An arginine on a strand of the target, the host cell division inhibitor Icd-like protein of Enterobacterales, marks the site where an antibody Fv lays its CDR-H3 loop and hydrogen-bonds through its backbone. The structures and binding effects described here, however plausible, are computed and not measured.

Target: MSDHTTPLTGRNSLTPNKFTWRFLAVSRSDRNAKPCRMSVEAPTECEARQVLAPHFILSLAARLPVQEATHA

Starting antibody: VH: EVQLLESGGGLVQPGGSLRLSCAASGFSLSTSDMSWVRQAPGKGLEWVSAIFVELGLTYYADSVKGRFTISRDNSKNTLYLQMNSLRAEDTAVYYCVKISADGSEYYGFAYDSWGRGTTVTVSS VL: QSVLTQPPSVSEAPGQRVTIACSGSSSNFGGYDVSWYQQLPGKAPTLLIYYNNYRPSGVSDRFSGSKSGTSASLAISGLQSEDEADYYCAAEGDDPVDIVFGGGTKVTVL

Predicted starting complex, target first:
Amino acid sequence: MSDHTTPLTGRNSLTPNKFTWRFLAVSRSDRNAKPCRMSVEAPTECEARQVLAPHFILSLAARLPVQEATHA
Amino acid sequence: EVQLLESGGGLVQPGGSLRLSCAASGFSLSTSDMSWVRQAPGKGLEWVSAIFVELGLTYYADSVKGRFTISRDNSKNTLYLQMNSLRAEDTAVYYCVKISADGSEYYGFAYDSWGRGTTVTVSS
Amino acid sequence: QSVLTQPPSVSEAPGQRVTIACSGSSSNFGGYDVSWYQQLPGKAPTLLIYYNNYRPSGVSDRFSGSKSGTSASLAISGLQSEDEADYYCAAEGDDPVDIVFGGGTKVTVL
């Protein structure tokens, strides 16, 4: 529930090697902020990091399958 | 292939200090997040401290905050736990743990490799 | 500060299935990933399950994990004498850099 998933624009279903990338994230603007857990769906770690890195310092925490939302 | 070997435990009086070492092989500490976990005699597992490399941050359980310091020496590939102002309740086996299961196609946040532990006894 | 609750012990006959429950006290438990650890007598813990139900390479498929709501479960099918151990669940605390361990469950093979 507290996890965030941010799909990349234009990745409609034709990317066979994508993952859910999970990060521990700390705000760049507040060195005392508690870390939070954030997720991004992307083919590569680099692409996943580009989504969040402008605002956060990131530590890679997981590389997971893309979850199928309708199937469970 | 990943191996973690703790040392530096022993018997110490209350108020004393010890430094635990964890020699790592099969991977580089410079890119790996690490943790210390302890287990008091006959008790369960208790998280003590962690170091997160990319964050550049260290974290501590409330019970040890201000007394224990986690650090590492990348040139020796060794993790440390400096323990000051030791108390009887710090008596435990201390495990060095690597966070996350590197090398798997999928991996999650987990304590995937554990050392064999080093025993700290705080007693008069 | 989450608390993870496990039964102190469970037991079953060889060949049977045993389940170990792990319950969270935090309303956010359903959003956190659960891992499970086996600790054989006199040994260090080893990872059995991560991300709720994934097994690391080398862990028998007799071990399976699941999570639903504020509860997680480890199942051991085909129970064998070498499965006698303490089993710990763990999850991230309210601060995701913290890990909280359950109190442990001793499995006895009858």

Numbering is sequential along each chain, not by an antibody scheme. The arginine is target Arg63. Elsewhere, CDR-H2 covers a hydrophobic patch around target Leu24 and Val26, and acidic antibody residues pair with target Arg22, Arg37 and Arg49. Each variant is compared with the parent, the best design so far.

Heavy-chain Gly108Leu + light-chain Tyr32Ile+Glu92Met strongly disfavors predicted binding, and no reliable complex emerges. In the parent, light-chain Glu92 forms a salt bridge with target Arg37, which light-chain Tyr32 only brushes. Methionine cannot replace that charge, and leucine may crowd target Ala61 and Ala62, which the CDR-H3 glycine grazes.

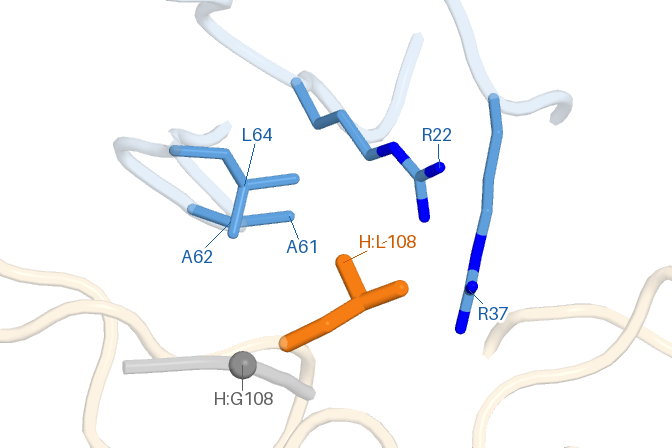
Heavy-chain Gly108Leu near target Ala61, Ala62 and Leu64, with the old residue gray, the new orange and the target's blue. These views use one predicted model apiece and draw its polar contacts as dashes; the discussion ignores those that don't recur across predictions.

Next is heavy-chain Leu55Tyr+Ser100Leu + light-chain Tyr54Ile, predicted to bind far more weakly than the parent. Its placement is uncertain, so only the old contacts guide us. Heavy-chain Leu55 nestles against target Val26, Ile57, Leu58 and Ser59, where tyrosine may be too bulky. The other substitutions alter a faint touch on target Ala61 and a ring resting on target Pro65.

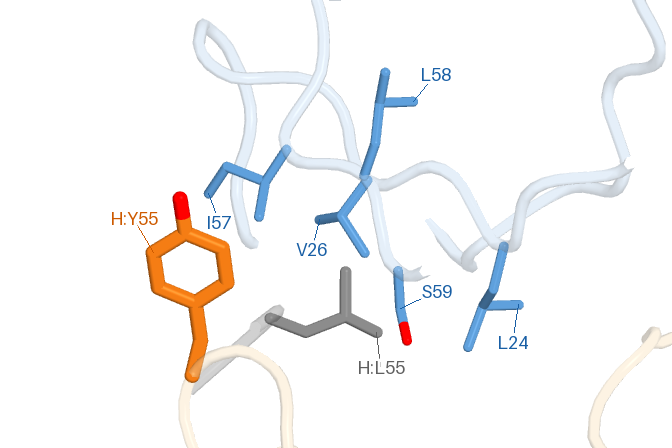
Heavy-chain Leu55Tyr beside target Val26, Ile57, Leu58 and Ser59.

The CDR-H1 and CDR-L1 pair, heavy-chain Asp33Thr + light-chain Gly31Asn, weakens modelled binding. Threonine loses the aspartate's hydrogen bond to target Ser59, while asparagine keeps the backbone bond to target Arg37. Heavy-chain Tyr106 also leaves target Phe19 and Leu64. Gains elsewhere, including a salt bridge from light-chain Asp33 to target Arg37, apparently fail to compensate.

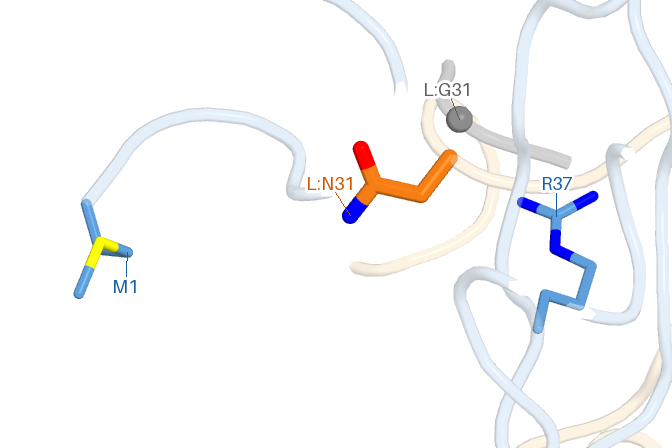
Light-chain Gly31Asn with target Met1 and Arg37.

With heavy-chain Phe52Leu+Tyr107Ile + light-chain Tyr54Lys, predicted affinity falls sharply, leaving no dependable pose. Each substitution removes an aromatic ring: these residues lie, respectively, on target Leu24, on target Ala62 and Arg63, and on target Pro65. Losing those broad surfaces is a plausible cause, though their shares cannot be separated.

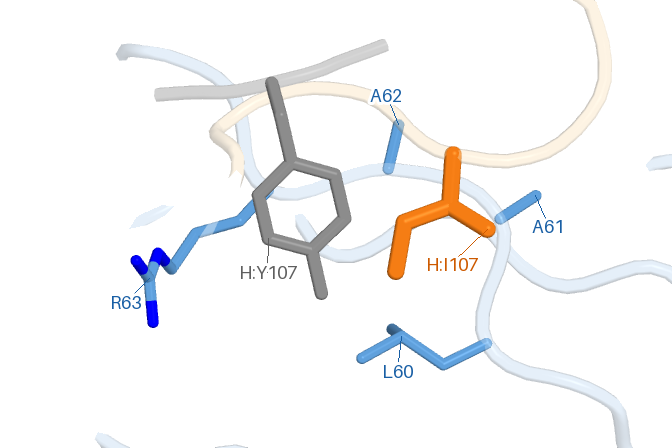
Heavy-chain Tyr107Ile, overlaid on the parent's pose, with target Leu60 through Arg63.

Heavy-chain Glu54Gln+Glu105Ile+Tyr107Phe strongly disfavors computed binding, and the antibody cannot be placed with confidence. Neutral glutamine cannot keep the CDR-H2 salt bridge to target Arg49, making it a reasonable suspect. The CDR-H3 positions bond to target Arg63 through their backbones, which new side chains could in principle preserve, although a nearby negative charge disappears.

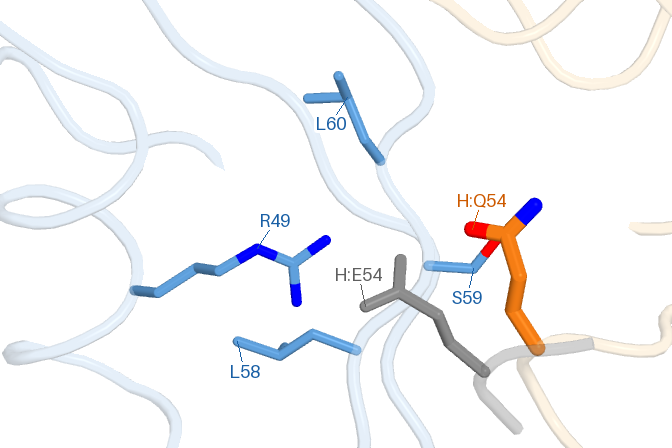
Heavy-chain Glu54Gln with target Arg49 and Ser59.

The variant with heavy-chain Gly103His+Tyr107Phe+Gly108Asp is predicted to bind more strongly, and becomes the parent. Phenylalanine keeps the backbone pairing with target Arg63 and extends its packing to target Leu60 and Ala61, perhaps because a ring without a hydroxyl suits this nonpolar stretch. Aspartate reaches target Leu64, while histidine finds no lasting contact. Heavy-chain Tyr107Phe is thus acceptable here, which points toward the glutamate substitutions in the previous variant.

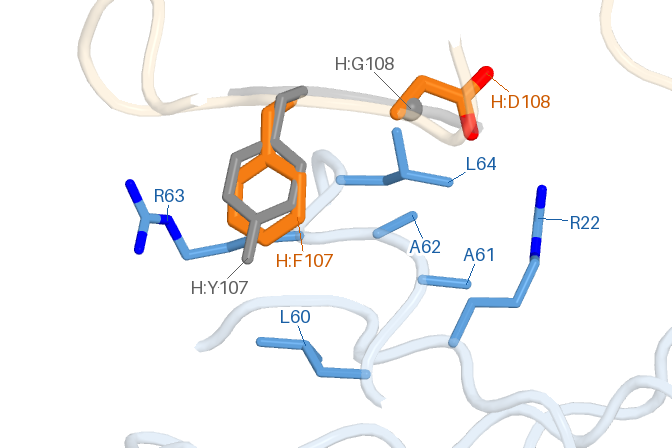
Heavy-chain Tyr107Phe+Gly108Asp with target Arg22 and Leu60 through Leu64.

Spread across three loops, heavy-chain Leu55Glu+Asp108Thr + light-chain Val97Ile greatly weakens predicted binding, with no trustworthy structure. Glutamate would bring a charge into the hydrophobic patch at target Val26 and Ile57, where shedding water is probably costly. The other changes may disturb packing on target Leu64 and Pro35.

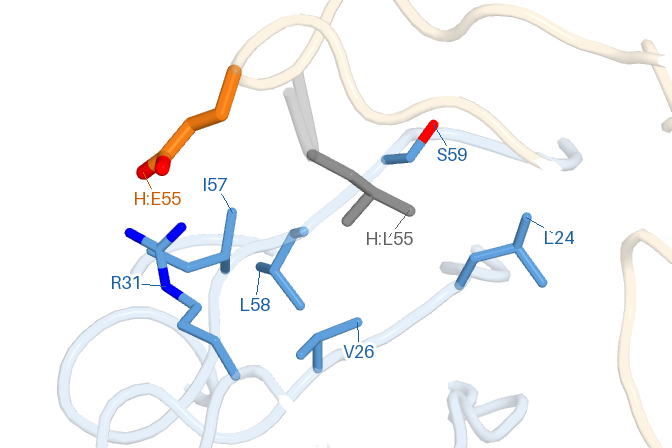
Heavy-chain Leu55Glu, overlaid on the parent's pose, near target Val26, Arg31 and Ile57.

When heavy-chain Tyr106Phe+Phe109Tyr + light-chain Pro96Arg is introduced, expected affinity drops steeply and the pose is unresolved. The CDR-L3 proline fits against target Leu24, Pro35, Cys36 and Arg37, so arginine could both crowd the surface and repel its charge. The aromatic swaps look milder, but affect residues that cover target Phe19, Leu64 and Pro65 and pair with the backbone of target Ala61.

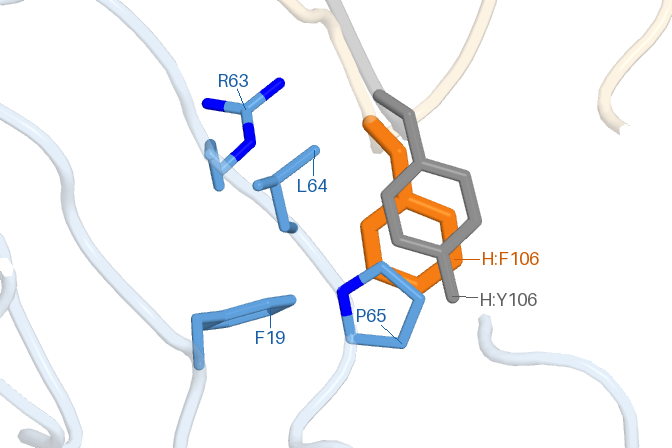
Heavy-chain Tyr106Phe among target Phe19, Arg63, Leu64 and Pro65.

Heavy-chain Ile99Tyr+Glu105Pro, within CDR-H3, favors predicted binding and is carried forward. Proline retains the backbone bond to target Arg63 and adds contact with target Pro16. Neighboring heavy-chain Tyr106 now lies against both, although heavy-chain Ser104 loses its bond to that arginine. Proline may stiffen the loop in a useful shape. The new tyrosine has no steady target contact, so any contribution is presumably indirect.

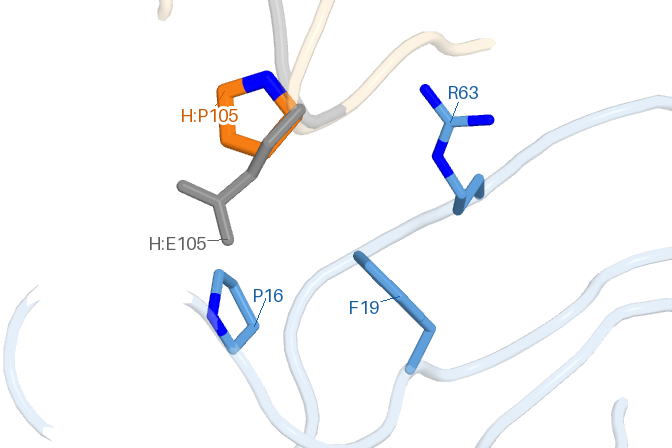
Heavy-chain Glu105Pro with target Pro16, Phe19 and Arg63.

Heavy-chain Pro105Glu+Phe107Tyr+Asp108Gly restores three starting residues and is predicted to bind far more weakly than the parent. Backbone bonds to target Arg63 survive, but these positions give up close contact with target Pro16, Ala61 and Leu64, respectively. This suggests that packing along the loop matters beyond its backbone hydrogen bonds.

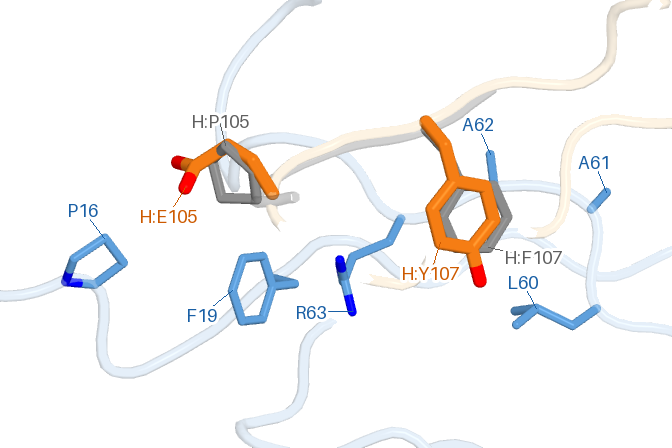
Heavy-chain Pro105Glu+Phe107Tyr with target Pro16, Phe19 and Leu60 through Arg63.

The CDR-H2 and CDR-H3 combination heavy-chain Leu57Ile+Pro105Tyr+Phe107Tyr greatly weakens modelled binding. Heavy-chain Tyr105 trades target Pro16 for Arg63 and Pro65, while heavy-chain Tyr107 keeps only target Ala62 and loses its backbone pairing. Heavy-chain Tyr106 also sheds contacts, so the bulkier loop seems to seat poorly. The CDR-H2 residue is marginal both before and after.

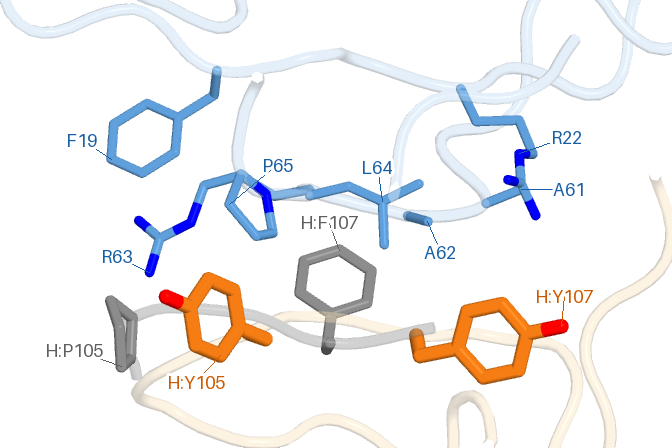
Heavy-chain Pro105Tyr+Phe107Tyr near target Ala62, Arg63 and Pro65.

With heavy-chain Leu55Val + light-chain Tyr54Val+Asp95Glu, computed affinity falls. The local contacts explain little: heavy-chain Val55 meets the same target residues as leucine, and both light-chain positions were peripheral. Farther away, heavy-chain Phe109 loses its packing on target Leu24 and Ala61 and its backbone bond to the latter, which may account for the decline.

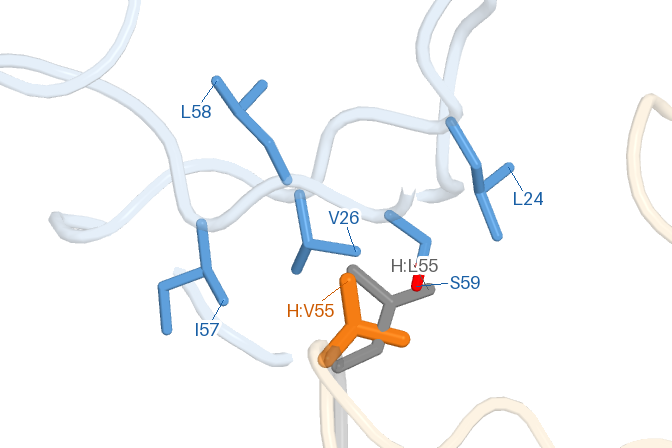
Heavy-chain Leu55Val with target Leu24, Val26 and Ile57 through Ser59.

Heavy-chain Leu55Ser+Ser104Thr disfavors predicted binding. Small, polar serine only skims target Ile57 and Ser59, giving up leucine's hydrophobic packing, and heavy-chain Asp33 loses its bond to target Ser59. The CDR-H3 threonine grazes target Arg63 as its predecessor does, so the CDR-H2 change is the likelier cause.

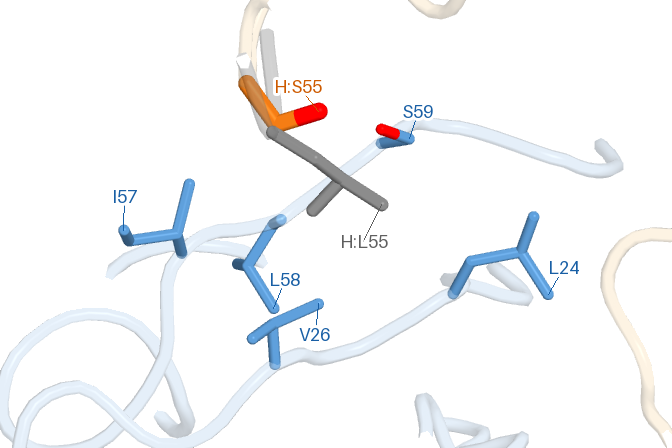
Heavy-chain Leu55Ser beside target Val26, Ile57 and Ser59.

Next comes heavy-chain Ser104Asp+Ala110Thr + light-chain Gly31Asp, which is predicted to bind more strongly and becomes the parent. Heavy-chain Asp104 turns a glancing contact with target Arg63 into a salt bridge. Light-chain Asp31 regains a backbone bond to target Arg37 that had lapsed in the parent, while the threonine makes no steady contact. Placing acids near these arginines plausibly helps, though no substitution is tested alone.

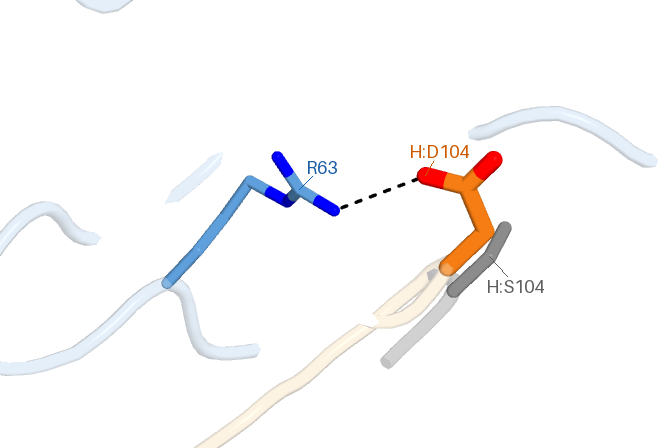
Heavy-chain Ser104Asp with target Arg63.

The aromatic exchanges heavy-chain Phe107His + light-chain Tyr51Trp greatly weaken expected binding. Smaller and more polar, histidine loses phenylalanine's close packing and backbone pairing, and heavy-chain His103 and Pro105 lose their bonds to target Arg63 too. The phenylalanine may therefore anchor the loop. Tryptophan still covers target Leu64 and Pro65, but forfeits the tyrosine's hydrogen bond to target Gln67.

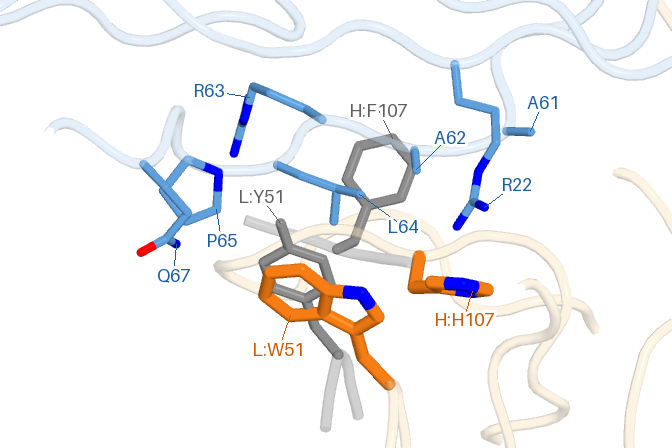
Heavy-chain Phe107His + light-chain Tyr51Trp with target Arg22, Ala61 through Pro65, and Gln67.

On introducing heavy-chain Phe52Leu+Leu57Tyr+Asp108Asn, predicted affinity falls a long way, and no convincing complex forms. The CDR-H2 changes shrink the side chain on target Leu24 and enlarge the one now on target Val26, possibly spoiling the fit. Asparagine keeps aspartate's shape beside target Leu64 but removes a negative charge from an arginine-rich interface.

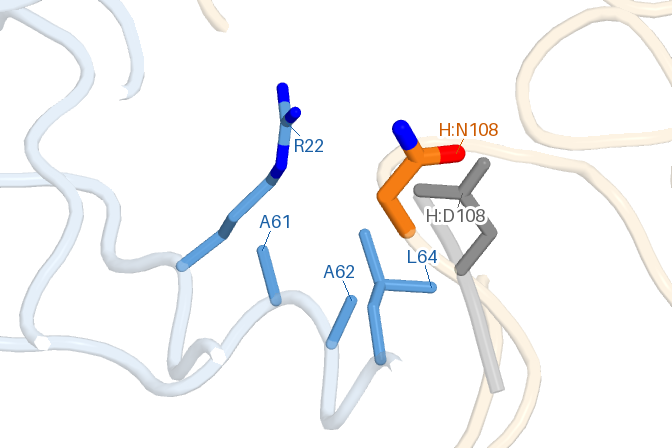
Heavy-chain Asp108Asn near target Arg22, Ala62 and Leu64.

Heavy-chain Leu57Val+Asp108Glu strongly disfavors modelled binding. The longer glutamate gains a salt bridge to target Arg22 and shifts from target Leu64 to Ala62, while the shorter valine no longer reaches target Val26. Heavy-chain Phe107 and Phe109 lose packing on target Ala61 and Leu24, respectively, and light-chain Tyr51 releases target Gln67. The new salt bridge apparently cannot repay those losses.

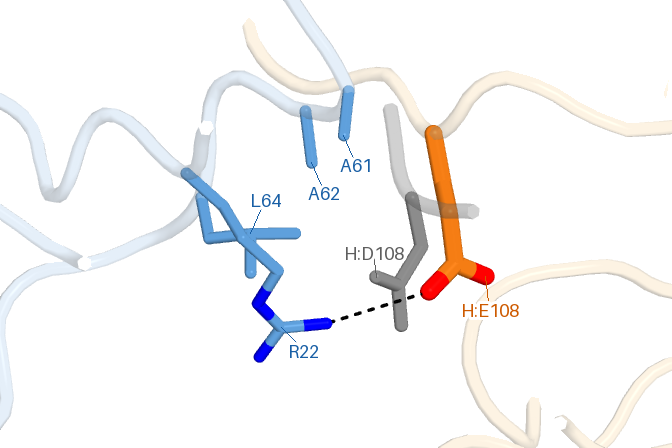
Heavy-chain Asp108Glu with target Arg22, Ala61, Ala62 and Leu64.

The variant with heavy-chain Tyr106Arg + light-chain Asp33Trp is predicted to bind far more weakly, with no settled pose. In the parent, the tyrosine spans target Pro16, Phe19, Arg63, Leu64 and Pro65, and the aspartate pairs with target Arg22. Putting a positive charge beside target Arg63 and removing a salt bridge could each be damaging.

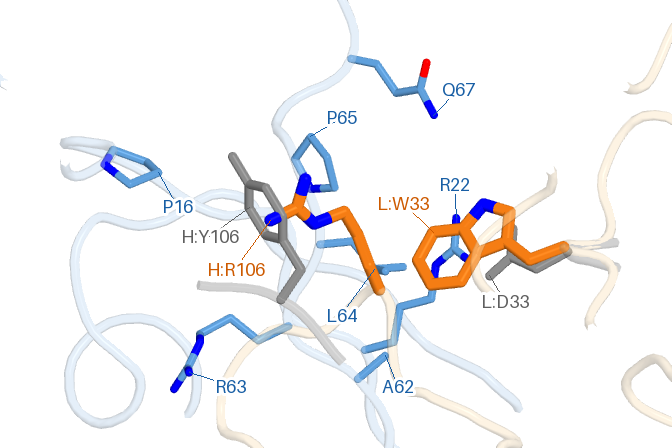
Heavy-chain Tyr106Arg + light-chain Asp33Trp, overlaid on the parent's pose, with target Pro16, Arg22 and Arg63 through Pro65.

The best design overall carries heavy-chain Ile99Tyr+Gly103His+Ser104Asp+Glu105Pro+Tyr107Phe+Gly108Asp+Ala110Thr + light-chain Gly31Asp. It is predicted to bind far better than the starting antibody, with a confidently modelled interface.

Final antibody: VH: EVQLLESGGGLVQPGGSLRLSCAASGFSLSTSDMSWVRQAPGKGLEWVSAIFVELGLTYYADSVKGRFTISRDNSKNTLYLQMNSLRAEDTAVYYCVKYSADHDPYFDFTYDSWGRGTTVTVSS VL: QSVLTQPPSVSEAPGQRVTIACSGSSSNFGDYDVSWYQQLPGKAPTLLIYYNNYRPSGVSDRFSGSKSGTSASLAISGLQSEDEADYYCAAEGDDPVDIVFGGGTKVTVL

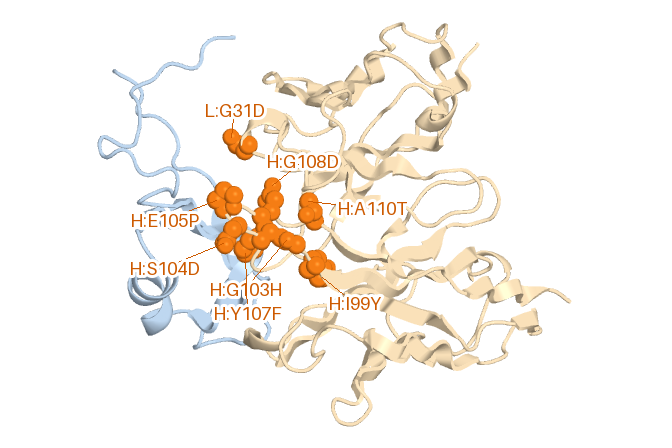
The whole final complex, with the target pale blue, the antibody pale orange and side chains that differ from the start as orange spheres.

The predictions favor a CDR-H3 that pairs its backbone with target Ala61 and Arg63 and packs closely around them, using heavy-chain Pro105, the rings of Tyr106, Phe107 and Phe109, and the short Asp108. They favor hydrophobic cover for target Leu24, Val26 and Pro35 from heavy-chain Phe52, Leu55 and Leu57 and light-chain Pro96, with light-chain Tyr51 over target Leu64 and Pro65. Acids suit the arginines: heavy-chain Glu54 and Asp104 for target Arg49 and Arg63, and light-chain Asp33 and Glu92 for target Arg22 and Arg37.

Because the substitutions come in groups, the cautions are inferences. The predictions argue against removing those acids, adding positive charge near the arginines, changing the size or polarity of heavy-chain Leu55, making heavy-chain Phe107 more polar, or gaining a salt bridge at the cost of close packing.